# Reshaping a minibinder's interface with a DUF4279 protein

The target was a DUF4279 domain-containing protein from Bacillota. Its binding site spanned a face of strands bearing polar and aromatic side chains, the adjoining loops, and a helical patch rich in leucine and phenylalanine.

Target sequence: MEKPKVKVEFIITGDKLDFNLVNLITDRLKIKPNRYWIKGDTIEGANIRNIDTCWEVCTDYEESYYINDQLTKIISKIKYKKDIINDITETYDLECLFSISTNFRNGQTPAMVLEKDIIEFASDIKAEIYFDLYSYYTLEHLLEEDEFWREFDKS

Starting minibinder, 93 residues: MTEKERKEKMKEQIFELLEEFLKDLFDLYELVKRHNPKKFYKKKGEIDEALKESVAEAKEISIEAYRTLEMTKEEIREKFEEIKDKFLEKVLS

The structures and binding effects described here, however plausible, were predicted rather than measured. Each variant was built from the best design so far, the incumbent, and compared with it. Swaps always refer to the binder.

## Helix 1 and the target's helical patch

The F15R/E19K/K33L/L92M variant's predicted affinity for the target decreased. Binder Phe15 had rested against target Leu139 and Leu143, while binder Lys33 had formed a salt bridge with target Asp132 and a hydrogen bond with Ser101. The variant could not be placed reliably. Adding charge at a greasy patch and removing it from a polar one may both have hurt, but no swap was tested separately.

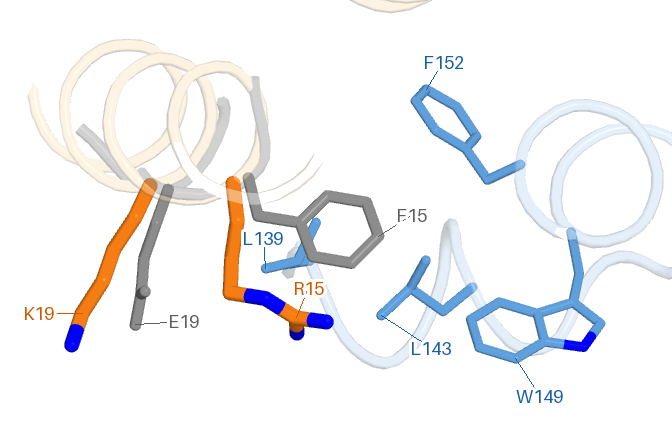
F15R and E19K laid onto the earlier design's pose, with old side chains gray, new ones orange, and target Leu139, Leu143, Trp149 and Phe152 blue. Here and below, any dashes link polar atoms that lie close in one sampled model; a bond that most other predictions lack is treated as absent in the text.

Judged against the incumbent, the K23D variant's modelled hold on the target was firmer. Neither lysine nor aspartate at binder position 23 touched the target consistently, so contacts did not explain the gain, although reversing a charge can act at a distance. K23D was carried forward.

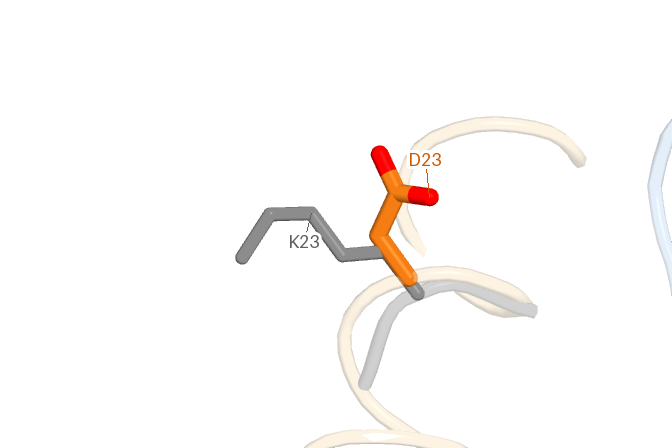
K23D, with no target residue near enough to be drawn.

K7R left the binder about equally potent at binding the target, according to the prediction. Binder Lys7 had no lasting partner, whereas the arginine reached target Ser155. The added contact brought no evident benefit, and the swap was not kept.

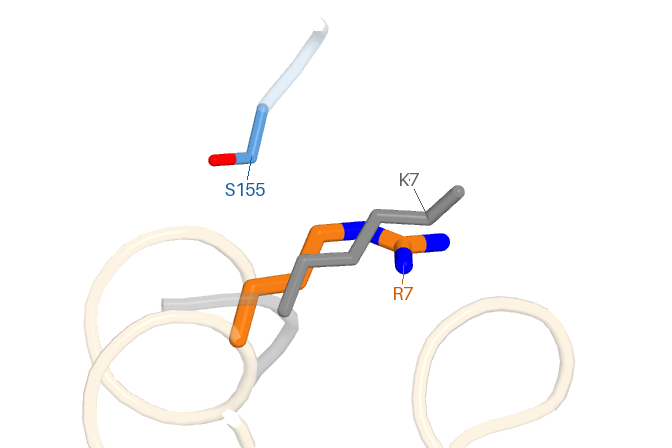
K7R beside target Ser155.

## The middle of helices 1 and 2

The L22D/Y29W/K33G/V55L variant looked, in the model, like a far worse binder than the incumbent. Binder Leu22 and Val55 had both packed against target Tyr137 and Leu142, while binder Tyr29 and Lys33 had engaged target Asp132. No dependable arrangement of the new complex emerged. An aspartate in a hydrophobic contact and a helix-weakening glycine in place of a salt bridge were both plausible causes.

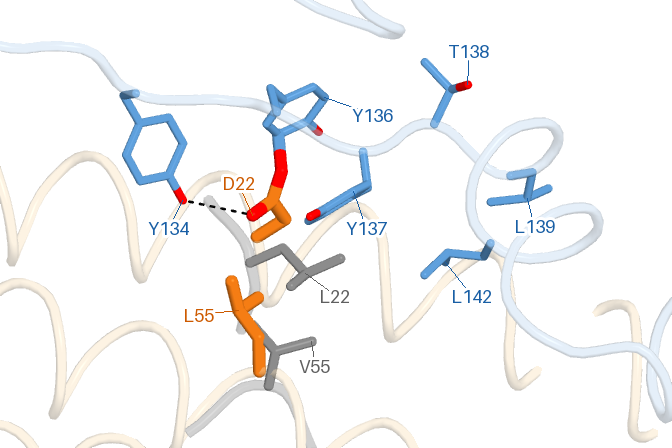
L22D and V55L with target Tyr134, Tyr137, Thr138 and Leu142.

Variant L22R/F40M/L51M/L92E showed a loss in computed affinity. Binder Arg22 gave up leucine's packing against target Tyr137, Thr138 and Leu142, turning to hydrogen-bond with Tyr136. Binder Met40 only grazed target Asp132, Met51 kept target Tyr134 but lost Tyr137, and Glu92 stayed against target Ile48. New hydrogen bonding apparently did not repay the lost packing.

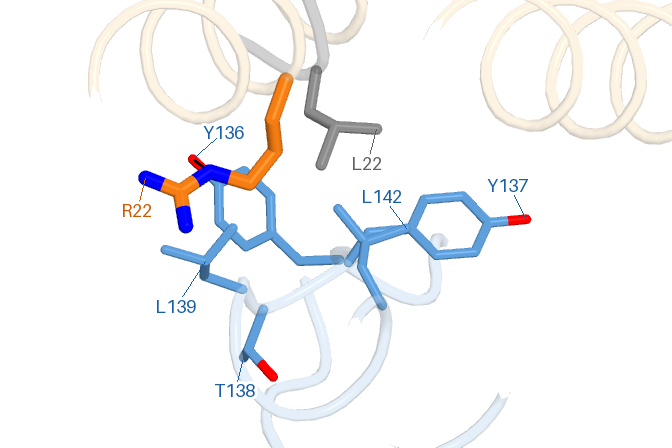
L22R with target Tyr136, Tyr137, Thr138, Leu139 and Leu142.

The K59V variant was predicted to bind far less tightly than the incumbent. On helix 2, binder Lys59 had lain against target Leu142 and Phe148 and formed a salt bridge with Glu145. The variant's placement was uncertain, but valine lacks both lysine's reach and its charge, and it suits helices less well. Any of these could have mattered.

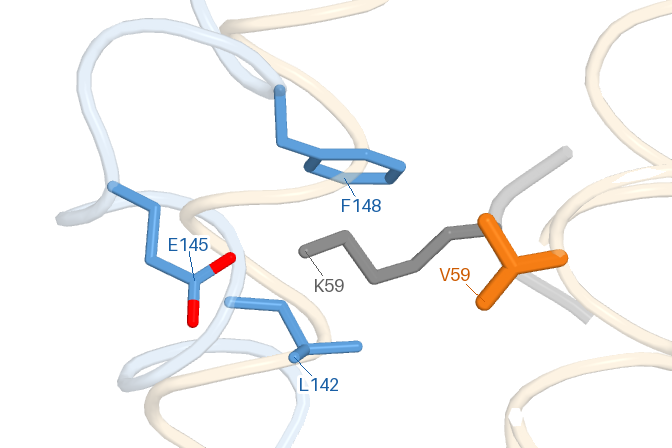
K59V laid onto the earlier design's pose, with target Leu142, Glu145 and Phe148.

The L22W variant's expected affinity for the target fell. This swap altered binder Leu22 alone, and left no trustworthy model of the complex. Since tryptophan is also hydrophobic, the space beside target Tyr137, Thr138 and Leu142 probably called for leucine's size and shape as well as its greasiness. That reading also fitted the variants carrying aspartate or arginine there.

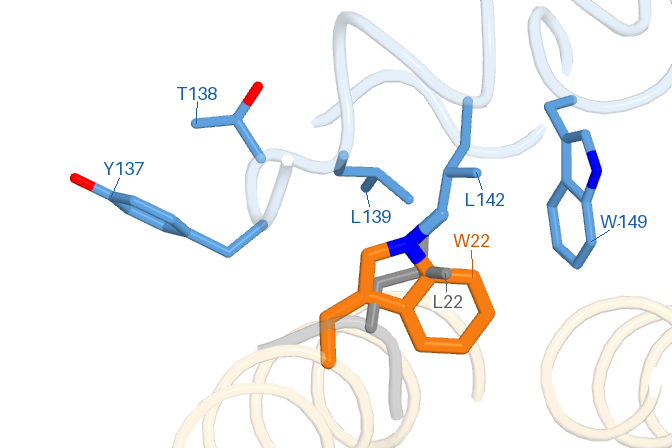
L22W with target Tyr137, Thr138, Leu139, Leu142 and Trp149.

## The target's strands and neighboring tyrosines

Set against the incumbent, the E30M variant's predicted hold was looser. Binder Glu30, on helix 1, had made a salt bridge with target Lys7 and a hydrogen bond with Tyr61. Methionine made neither and merely brushed Tyr61. Other contacts shifted too: binder Lys33 gained a salt bridge with target Glu9, while binder Phe26 left target Asn103 and binder Leu88 left target Ile48. The cause therefore need not have been local.

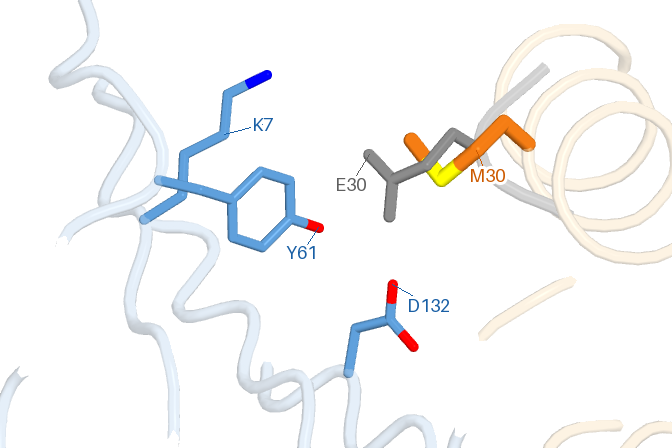
E30M with target Lys7, Tyr61 and Asp132.

F15L/E19V/Y41L/Y66F was predicted to render the binder less potent at binding the target. Binder Tyr41, on helix 2, had hydrogen-bonded to target Ser99 and spread across Tyr130, Phe131 and Asp132, whereas leucine reached only Tyr130. Binder Leu15 lost target Leu143, Val19 stayed on target Leu139, and Phe66 lacked the hydroxyl that had bonded to the backbone of target Phe152. Reduced aromatic coverage and missing hydroxyls may have outweighed contacts gained elsewhere, though no single swap could be blamed.

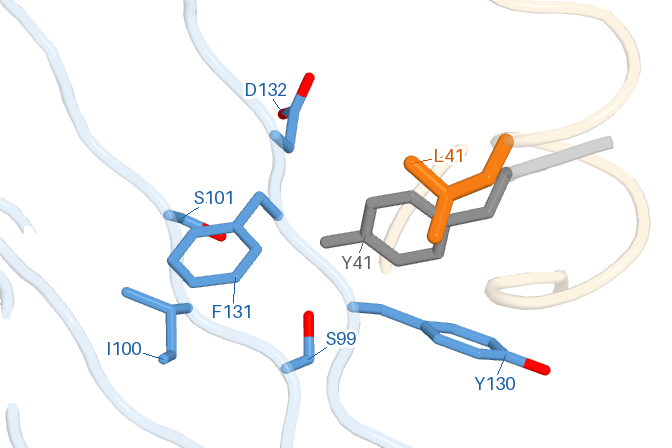
Y41L with target Ser99, Tyr130, Phe131 and Asp132.

The F26N variant looked like a better binder than the incumbent in the prediction. On helix 1, binder Phe26 had packed against target Tyr61, Asn103 and Tyr134. Asparagine instead hydrogen-bonded to target Tyr134 and the backbone of Tyr137, while binder Leu22 gained contact with target Leu139. This partly polar spot seemed to suit a small amide, which can both donate and accept hydrogen bonds, better than a large ring. F26N joined K23D in the incumbent.

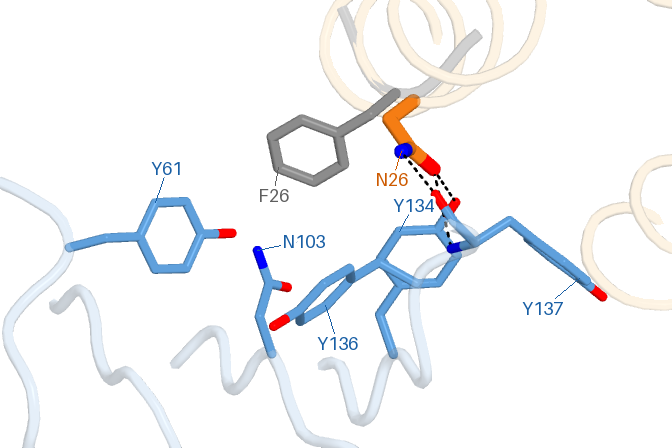
F26N with target Tyr61, Asn103, Tyr134 and Tyr137.

## Around the rim of the site

Variant E19D, modelled against the target, showed essentially no change in affinity. Glutamate and aspartate at this helix 1 position both touched target Leu139, suggesting that the acid's length mattered little. The incumbent stood.

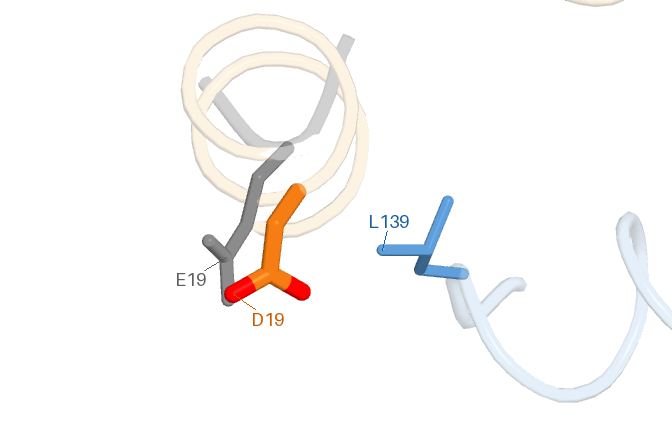
E19D beside target Leu139.

The complex with the I63V variant was computed to be about as tight as the incumbent's. Binder Ile63, on helix 2, had touched target Glu151, and valine touched both Glu151 and Phe148. The smaller branched side chain seemed an adequate substitute, but it was not adopted.

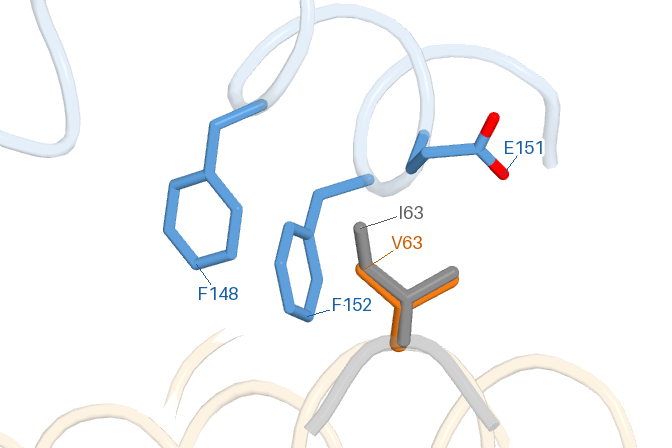
I63V with target Phe148, Glu151 and Phe152.

The E30A variant's predicted affinity for the target was maintained. Alanine abandoned the salt bridge to target Lys7 and the hydrogen bond to Tyr61, so neither was essential in this design. Binder Lys33 also ceased to sit near the like-charged target Lys7, which may have offset the loss. The incumbent kept Glu30.

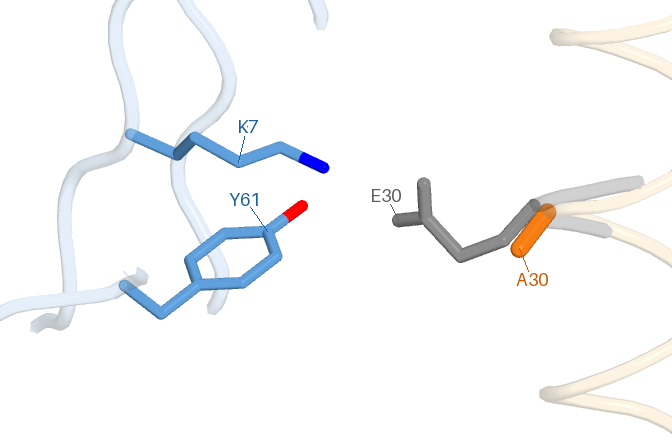
E30A with target Lys7 and Tyr61.

Compared with the incumbent, the E19D/H35A/G45P/L92F variant had a firmer computed hold on the target. At the end of helix 1, binder His35 had packed against target Ile48 and Ile51 and bonded to the backbone of Arg49. With alanine there, the binder's own backbone hydrogen-bonded to that of target Ile51 and Asp52. Nearby, binder Arg34 gained a backbone hydrogen bond to target Trp37, and binder Pro37 met target Cys54.

On helix 3, binder Phe92 kept leucine's contact with target Ile48 and added Ile51. Binder Pro45, like the glycine before it, had no steady partner, and E19D alone had been neutral. A closer backbone fit and broader hydrophobic cover of the target loop were plausible explanations, but could not be separated. All four swaps were carried forward.

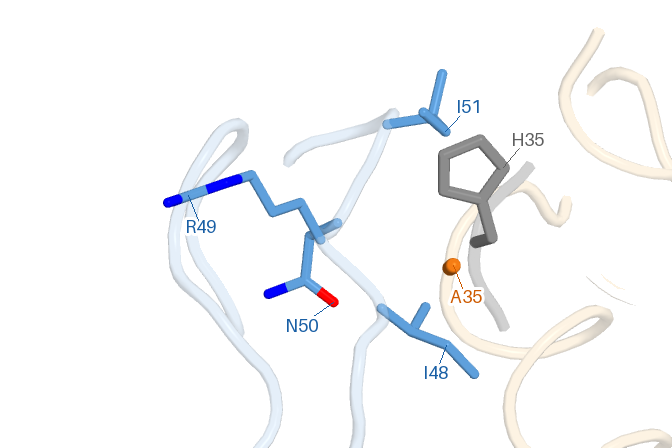
H35A with target Ile48, Arg49, Asn50 and Ile51.

K11A was expected to leave the binder about as potent at binding as the incumbent. Binder Lys11, on helix 1, had leaned on target Phe152, which alanine scarcely reached. The contact seemed dispensable, perhaps because binder Ile14, Phe15 and Tyr66 also covered that ring. The swap was not retained.

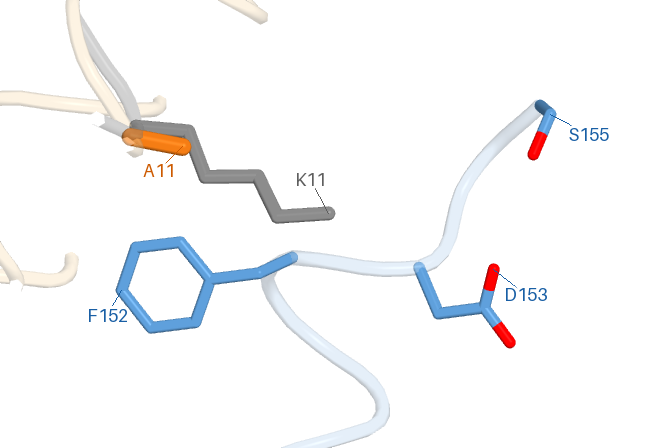
K11A with target Phe152, Asp153 and Ser155.

The E30Y variant looked like a worse binder than the incumbent when modelled. Tyrosine traded glutamate's links to target Lys7 and Tyr61 for a hydrogen bond with Asn103 and packing against Asn103 and Tyr134. Binder Arg34 also lost its backbone bond to target Trp37. Because alanine had been tolerated while methionine and tyrosine had not, large uncharged side chains seemed a likelier problem than the missing salt bridge, although the three swaps were made in different incumbents.

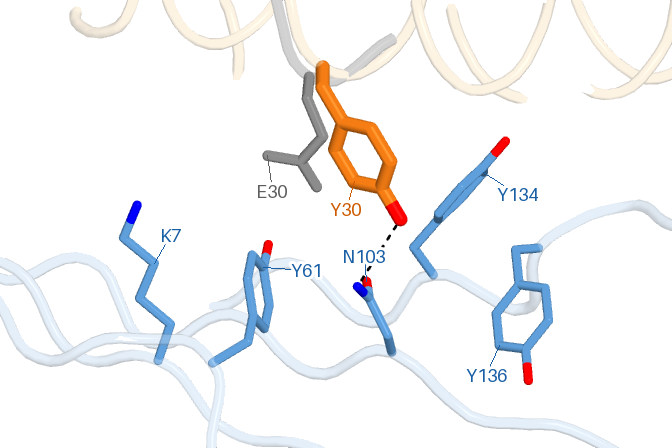
E30Y with target Lys7, Tyr61, Asn103 and Tyr134.

## The whole interface

The best design carried E19D/K23D/F26N/H35A/G45P/L92F. It was predicted to bind far better than the starting design, and its interface was modelled with confidence.

Final sequence: MTEKERKEKMKEQIFELLDEFLDDLNDLYELVKRANPKKFYKKKPEIDEALKESVAEAKEISIEAYRTLEMTKEEIREKFEEIKDKFLEKVFS

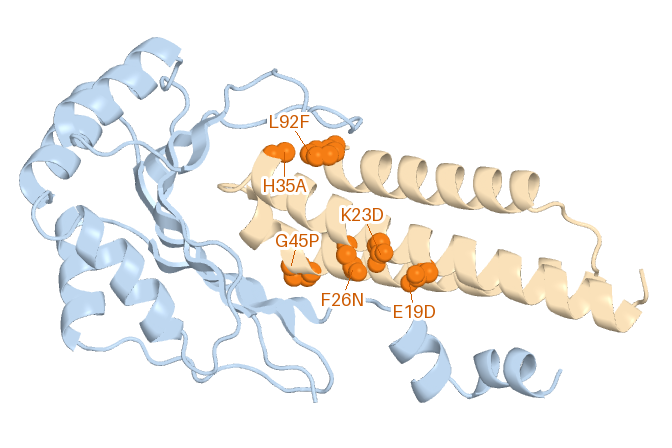
The whole final complex, with the target pale blue, the binder pale orange, and side chains that differ from the start as orange spheres.

Against the target's helical patch, the predictions favored hydrophobic binder residues, most clearly leucine at 22, accompanied by Phe15, Val55 and Tyr66. Toward the strands they favored hydrogen-bonding side chains, with asparagine preferred to phenylalanine at 26. Binder Tyr29, Lys33, Tyr41 and Lys44 surrounded target Asp132, though none was changed on its own. At the target's Ile48 to Asp52 loop, the favored combination included a small residue at binder position 35 and an aromatic one at 92.

The predictions also preferred aspartate to lysine at binder position 23 and lysine to valine at 59, even though neither position was among the final design's steady contacts. Binder positions 7, 11, 19 and 63 tolerated the single swaps tried. The changes to avoid were tryptophan and probably charge at 22, large uncharged residues at 30, and combinations that stripped away Phe15, Lys33 or Tyr41.